Engineer: The target is a rhodanese domain-containing protein from Pezizomycotina: MATEAATPAPAQETPWHEAFPAPKTKAAGISRSEVLGWLKDAPKKTAAVDFVLVDLRKADHEGGTISTSINLPAQSLYPSIATLYAIFKQAGVKKVIWYCGSSLGRGTRASGWFADYILEKEGEGAAGIQSLVLEGGIKGWVRAGEEYVSQVVGYEASAWKSTESA

The starting nanobody, numbered sequentially like the target, is: QVKLQESGGGLVQPGGSLRLSCASSVPVSDLFRMGWYRQAPGKQRELVAGIEDDGDTEYADSVKGRFTISRDDAKNTVFLQMNSLTTEDTAVYYCNAKGLFRDALYDYWGQGTQVTVSS

Computed backbone of the complex, before any changes:
Amino acid sequence: MATEAATPAPAQETPWHEAFPAPKTKAAGISRSEVLGWLKDAPKKTAAVDFVLVDLRKADHEGGTISTSINLPAQSLYPSIATLYAIFKQAGVKKVIWYCGSSLGRGTRASGWFADYILEKEGEGAAGIQSLVLEGGIKGWVRAGEEYVSQVVGYEASAWKSTESA
Amino acid sequence: QVKLQESGGGLVQPGGSLRLSCASSVPVSDLFRMGWYRQAPGKQRELVAGIEDDGDTEYADSVKGRFTISRDDAKNTVFLQMNSLTTEDTAVYYCNAKGLFRDALYDYWGQGTQVTVSS
């Protein structure tokens, strides 16, 4: 009996996202400076009323989260999209802003899934909820300086040290 | 500025294997994403495989099951294991990294390494 070669890296633990459809929409990005402005300008933009920040991290959810975020890990998000839409719509939320560490993978997928659902439910041209991705994620946020760090709840500098020495 | 250096390309027979390496001048853990693209003559550059900063991977449909991307943070290196190669895999393979510089996301590219699959 031939011996199995080295197990490939669980290589093939199939990427978690392959269990779900690829999003069809690529949601627009929003810069950290714009979001910072909203967090500091409560009279004009109010978190949880005008916009919602969603932190998509799971195992890497450490070192703090951007103020007002809710944490909904991307790996279990897809089945909840319809429910989240209903909640946010009833609440009158206008912008949902998705992020992860860098926002290149999970942020792009989640924002696209949500945008696809919005389009399905509202059609083109409806003035409804906008799905956005926070450019650079929380890694970009914490690298951007003290004014950004001051908006991180539960901030732990040790979780971010390698990004500082880079 | 991020500098990327590919190695491991070459000539291989159909059905063979190659392993590409991409060394980064900065810690791989500080980059947002690394990946491999390829470009055959007369064609546009296309994504082959990507690996995100959280370890999640992505593959082009044409290489799923045959290619594996991985990274070694201690060596600042990303690898592409290519198995069951066919002549349609012949291309220049480029390492790509995405990283944040100031407020902008930048793509960094290596110079490319040739992979030729020929009987």

Analyst: Every structure and every effect on binding here is computed rather than measured.

Engineer: The first candidate changes the binder's phenylalanine 32 to methionine, leucine 100 to tyrosine and leucine 105 to tryptophan. Does that weaken or strengthen predicted binding?

Analyst: It strengthens it, and this becomes the baseline. In CDR3, Leu105 only grazes target Leu104, whereas Trp105 rests against Leu104 and Gly136. Tyr100 trades target Gly140 for Arg32, Glu135 and Gly136. In CDR1, Met32 keeps target Ser102 and Lys139 but gives up Leu104 and Gly136. The new rings may cover this patch better, though no single substitution can take the credit.

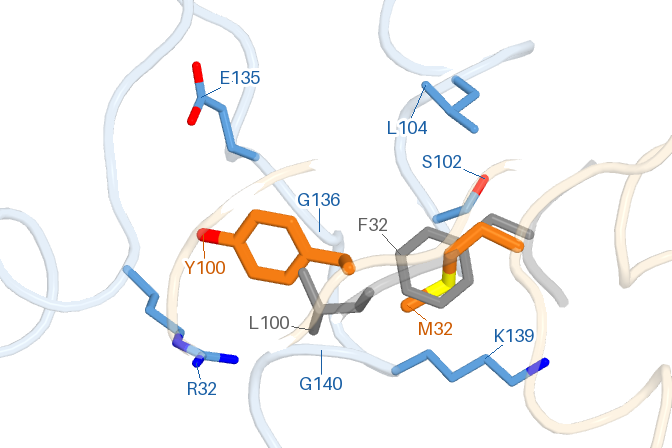
Phenylalanine 32 to methionine and leucine 100 to tyrosine near target Arg32, Gly136 and Lys139, with old side chains gray, new ones orange and target residues blue. Dashes in these pictures mark polar contacts in a single prediction; the description keeps to bonds found in a majority of the models.

Engineer: Does changing aspartate 53 to tryptophan and tryptophan 105 to asparagine leave binding unchanged?

Analyst: No, predicted binding drops sharply, and no reliable complex emerges. In the baseline, Asp53 in CDR2 forms a salt bridge with target Lys139. Losing that charge or the broad ring at binder position 105 could each be responsible.

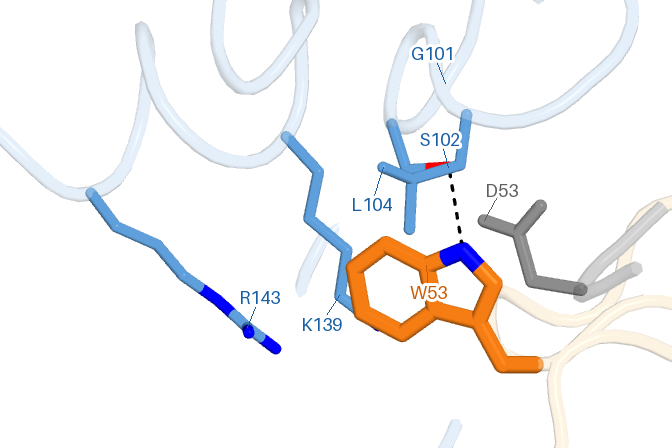
Aspartate 53 to tryptophan, near target Ser102, Lys139 and Arg143.

Engineer: Can a candidate with only tryptophan 105 to leucine out-bind the baseline?

Analyst: No, it is predicted to fall far short, and its placement is uncertain. This reversal isolates Trp105 as important to the baseline. Leucine probably cannot match the ring's coverage of target Leu104 and Gly136, where glycine leaves the backbone open to a flat side chain.

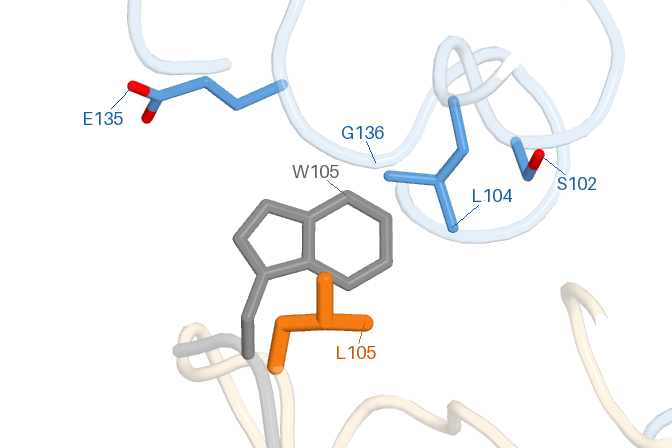
Tryptophan 105 to leucine, beside target Leu104, Glu135 and Gly136.

Engineer: What's the likely effect of aspartate 30 to threonine with tyrosine 100 to tryptophan?

Analyst: A large predicted loss, with no dependable structure to inspect. Threonine cannot keep the salt bridge from Asp30, in CDR1, to target Arg143. Tryptophan may also be too bulky where Tyr100 meets target Arg32, Glu135 and Gly136. This candidate cannot separate the two.

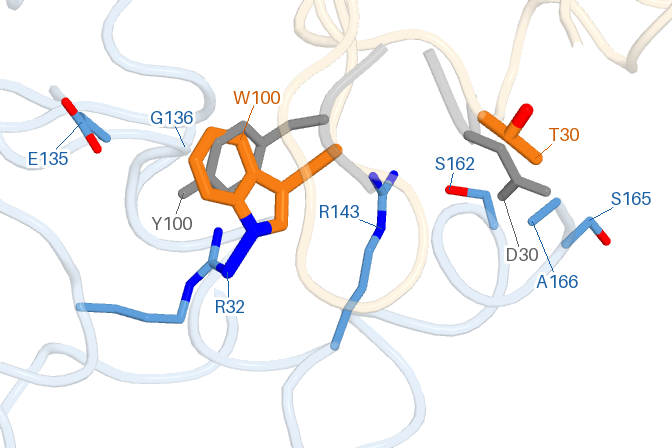
Tyrosine 100 to tryptophan and aspartate 30 to threonine, with target Arg32, Glu135 and Arg143.

Engineer: Take proline 27 to glutamine, glutamate 52 to aspartate, aspartate 54 to glutamate and arginine 102 to phenylalanine. Tell me whether that raises, lowers or preserves binding.

Analyst: It lowers predicted binding. In CDR2, Glu52 hydrogen-bonds to target Ser102 and the Gly105 backbone and touches Leu104; the shorter Asp52 hardly reaches the target, which may explain the loss. Glu54 keeps the salt bridge to target Arg106 and adds contacts with Cys100 and Gly101, but remains near the negative Asp60. Gln27 gains target Ala166, while Phe102, like the arginine it replaces, only brushes target Arg32.

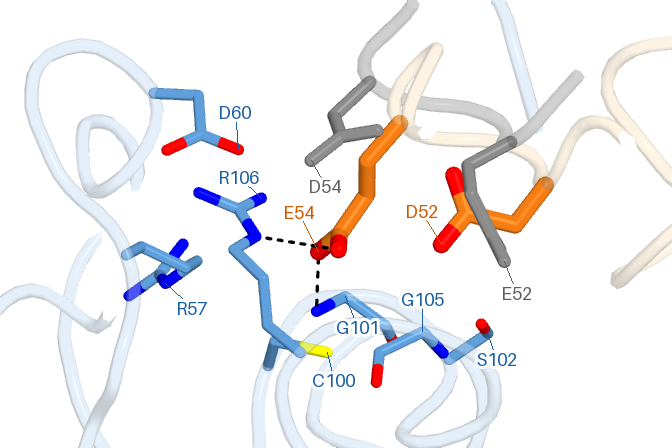
Aspartate 54 to glutamate and glutamate 52 to aspartate, among target Asp60, Ser102, Gly105 and Arg106.

Engineer: Do aspartate 30 to tryptophan and aspartate 103 to glutamine weaken or strengthen binding?

Analyst: They weaken it greatly in the prediction, which cannot place the binder with confidence. Two baseline salt bridges become impossible: Asp30 to target Arg143, and Asp103, in CDR3, to target Arg32. Either loss, or the added bulk, could be the cause.

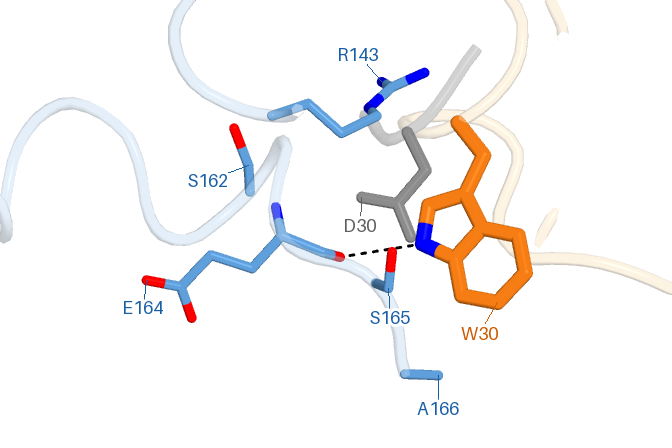
Aspartate 30 to tryptophan, near target Arg143, Ser162 and Glu164.

Engineer: Is binding unchanged by methionine 32 to tyrosine, lysine 98 to leucine and aspartate 103 to glycine?

Analyst: No, modelled binding falls steeply, leaving no trustworthy arrangement. Tyrosine may crowd Met32's place against target Ser102 and Lys139, leucine may not reproduce Lys98's contact with target Leu104, and glycine cannot pair with target Arg32. Their shares are unknown.

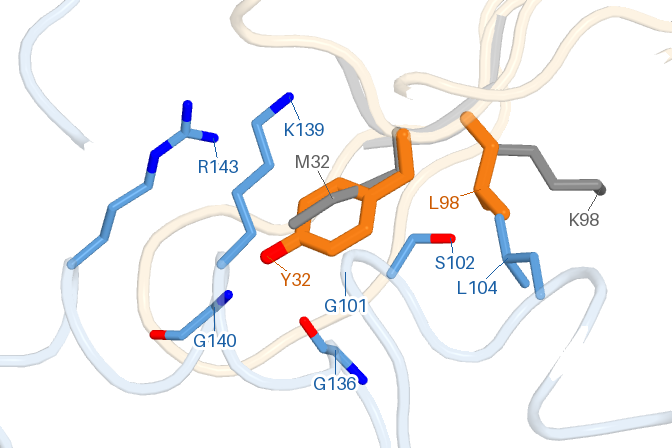
Methionine 32 to tyrosine and lysine 98 to leucine, overlaid on the baseline pose near target Ser102, Leu104 and Lys139.

Engineer: Can the aspartate 54 to alanine candidate out-bind the baseline?

Analyst: Yes, it is predicted to, and it becomes the baseline. Asp54 pairs with target Arg106 but sits close to the target's like-charged Asp60. Alanine simply rests against Asp60, while binder Glu52 leaves target Leu104 and takes over the Arg106 bridge. Relief of repulsion is the likely reason: a salt bridge may not pay if it brings two acids together.

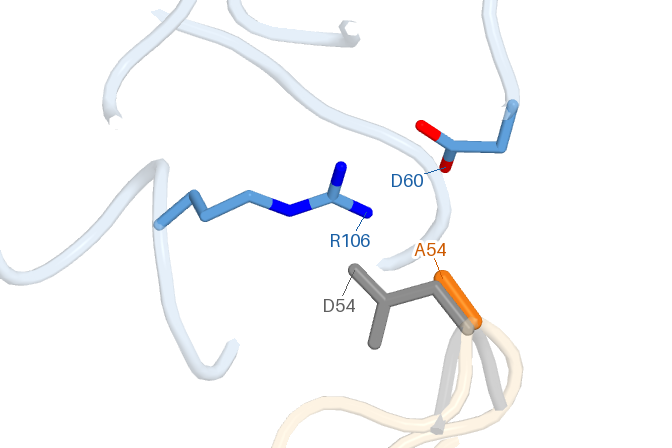
Aspartate 54 to alanine, beside target Asp60 and Arg106.

Engineer: What's the likely effect of aspartate 30 to threonine, tyrosine 100 to phenylalanine, phenylalanine 101 to arginine and tryptophan 105 to tyrosine?

Analyst: A predicted gain, so all four carry forward. Tyr105 keeps tryptophan's packing against target Leu104, Glu135 and Gly136 and adds hydrogen bonds to the Ser102 and Gly136 backbones. Phe100 retains tyrosine's contacts and adds target Gly140. Thr30 loses the salt bridge to target Arg143, but keeps its backbone hydrogen bond there and gains Thr163, Glu164 and Ser165. Arg101 gives up phenylalanine's contact with target Glu164.

The credit can't be divided. Still, Thr30 is tolerated here, which points to Trp100 as the likelier problem in their earlier pairing.

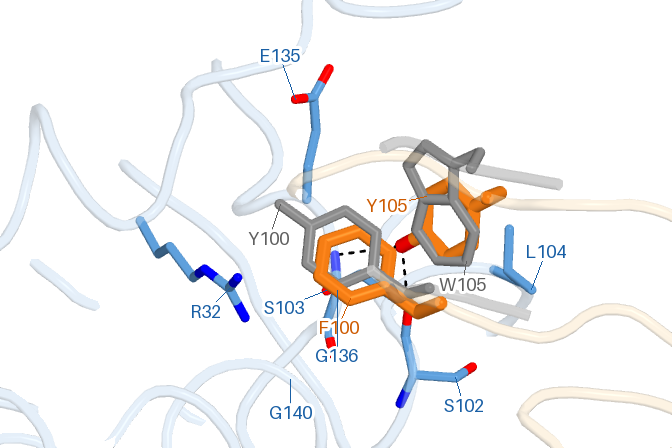
Tryptophan 105 to tyrosine and tyrosine 100 to phenylalanine, with target Arg32, Ser102, Leu104 and Gly136.

Engineer: Tell me whether leucine 31 to lysine, glycine 55 to aspartate, threonine 57 to aspartate and tyrosine 105 to arginine raise, lower or preserve binding.

Analyst: They lower predicted binding severely, and no convincing complex forms. Leu31 and Thr57 bond through their backbones to target Lys139 and His17 respectively, and Gly55 has no stable partner. Lys31 might be repelled by target Lys139, and Arg105 removes the ring lying against target Leu104, but four new charges at once obscure the cause.

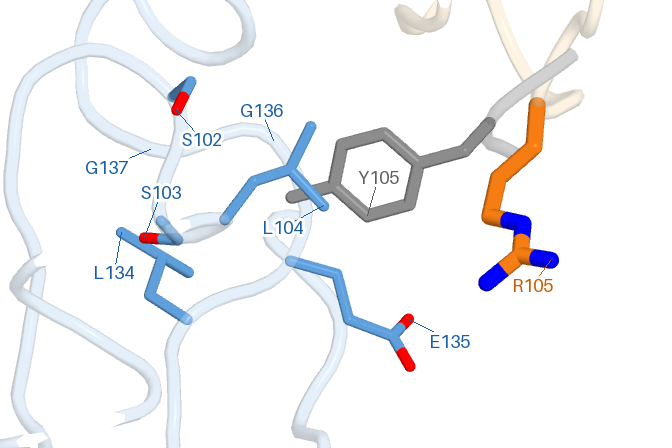
Tyrosine 105 to arginine, overlaid on the baseline pose by target Ser102, Leu104 and Gly136.

Engineer: Does methionine 32 to tryptophan weaken or strengthen binding?

Analyst: It weakens computed binding drastically, with no well-defined placement. Flexible methionine fits against target Ser102 and Lys139, where a rigid double ring probably lacks room.

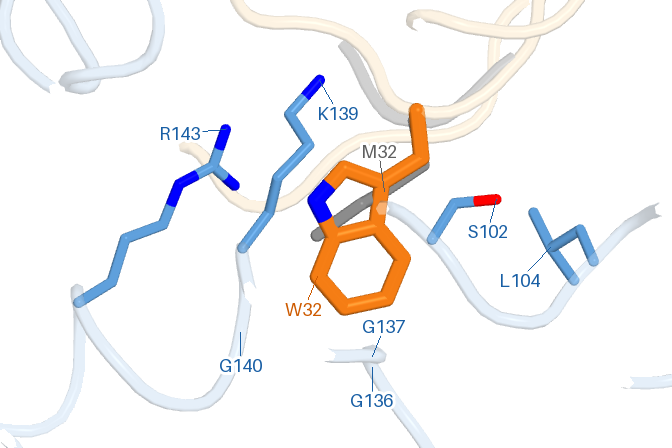
Methionine 32 to tryptophan, overlaid on the baseline pose near target Ser102, Gly136 and Lys139.

Engineer: Do serine 29 to threonine, methionine 32 to phenylalanine, aspartate 56 to glycine and tyrosine 105 to histidine leave binding unchanged?

Analyst: No, expected binding goes far down, and the geometry is unresolved. Glycine cannot make Asp56's salt bridges to target Arg106 and Arg109, and histidine may miss the backbone that Tyr105 reaches. Thr29 could disturb serine's hydrogen bonds to target Lys139 and Ser162, while Phe32 restores a ring that the starting design accommodates. None is isolated as the cause.

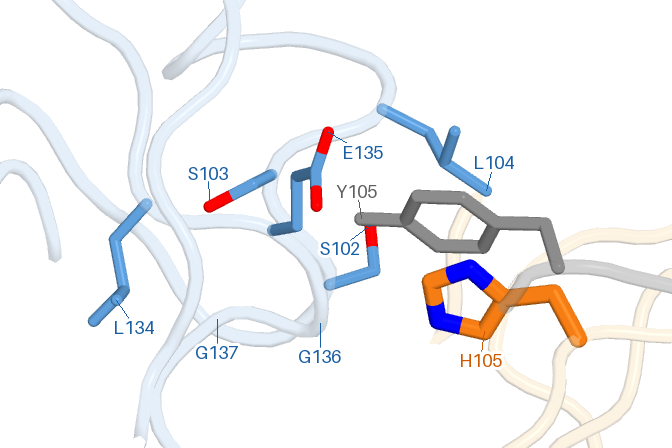
Tyrosine 105 to histidine, overlaid on the baseline pose beside target Ser102, Leu104 and Gly136.

Engineer: Can a candidate with glycine 55 to serine and threonine 57 to tryptophan out-bind the baseline?

Analyst: Yes, by prediction it can, and both CDR2 substitutions are kept. Trp57 preserves the backbone hydrogen bond to target His17 and spreads across Glu13, Thr14, Pro15 and Trp16. Ser55 adds a backbone hydrogen bond to target Trp16. The binder also shifts: its Ser29 and Leu31 lose their bonds to target Lys139, which now pairs with binder Glu52. The ring's wider coverage plausibly helps, but can't be separated from the serine or the shift.

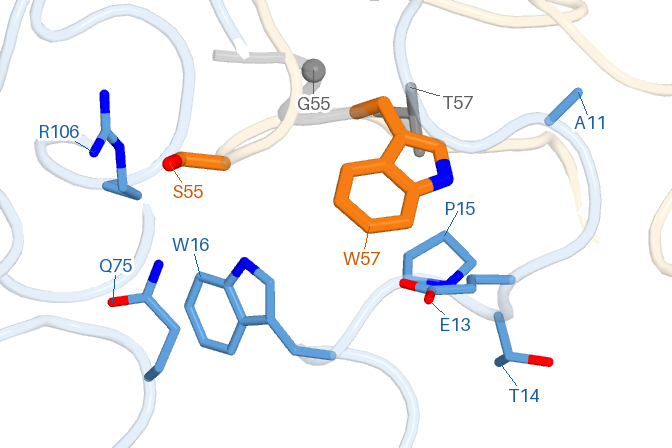
Threonine 57 to tryptophan and glycine 55 to serine, along target Glu13, Thr14, Pro15 and Trp16.

Engineer: What's the likely effect of threonine 30 to proline, alanine 54 to proline and serine 55 to lysine?

Analyst: A heavy loss in predicted binding, without a credible bound structure. Thr30 and Ser55 use their backbones to bond to target Arg143 and Trp16 respectively, while Ala54 now has no lasting contact. Prolines restrict the backbone and could distort either loop, though the lysine may also contribute.

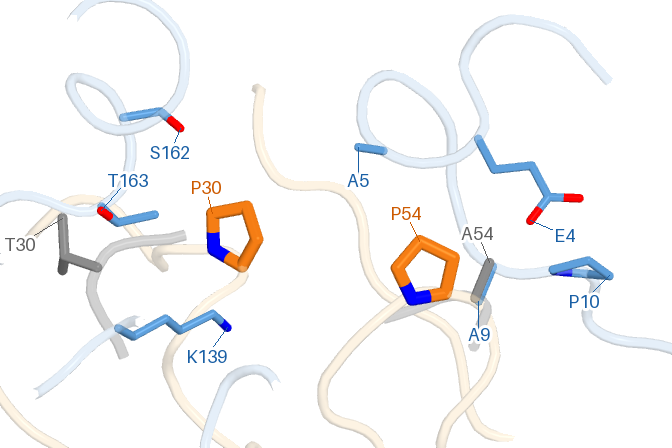
Threonine 30 to proline and alanine 54 to proline, overlaid on the baseline pose with target Lys139, Ser162 and Thr163.

Engineer: Tell me whether glutamate 58 to glutamine raises, lowers or preserves binding.

Analyst: It roughly preserves predicted binding, so the baseline stays. Either residue at this CDR2 position only skims target Pro15 and His17. Glutamine also grazes target Arg109, and binder Trp57 loses touch with target Thr14. The charge here seems to matter little.

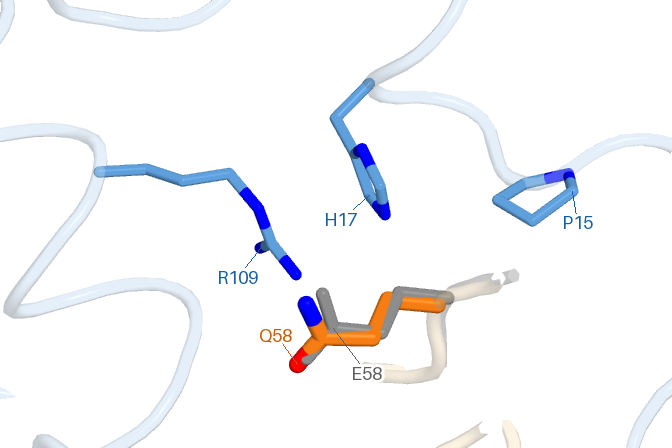
Glutamate 58 to glutamine, near target Pro15, His17 and Arg109.

Engineer: Which design is best overall?

Analyst: The one carrying Thr30, Met32, Ala54, Ser55, Trp57, Phe100, Arg101 and Tyr105. Its modelled interface is confident, and it is predicted to bind far better than the start: QVKLQESGGGLVQPGGSLRLSCASSVPVSTLMRMGWYRQAPGKQRELVAGIEDASDWEYADSVKGRFTISRDDAKNTVFLQMNSLTTEDTAVYYCNAKGFRRDAYYDYWGQGTQVTVSS

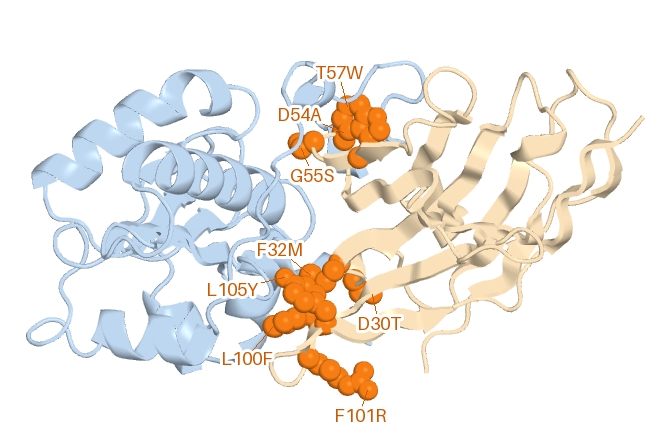
The whole final complex, target pale blue and binder pale orange, with side chains that differ from the start as orange spheres.

Engineer: What does this target want from a binder?

Analyst: The predictions favor aromatic rings at three binder positions: tyrosine or tryptophan at 105 against target Leu104 and Gly136, phenylalanine or tyrosine at 100 against target Arg32 and Glu135, and tryptophan at 57 along target Glu13 to Trp16. Of these, only 105 is tested alone. They also favor flexible methionine at binder position 32 and small, neutral alanine at 54, near target Asp60.

Around that packing, the best model keeps binder acids facing the target's positive charges: Glu52 with Lys139, Asp56 with Arg106 and Arg109, and Asp103 with Arg32. Framework Lys64 pairs with target Glu18.

The clearest things to avoid in the binder are tryptophan at 32, leucine at 105 and an acid at 54. Combined substitutions also argue, less firmly, against tryptophan at 100, asparagine, histidine or arginine at 105, prolines at 30 and 54, and shortening or removing those paired acids.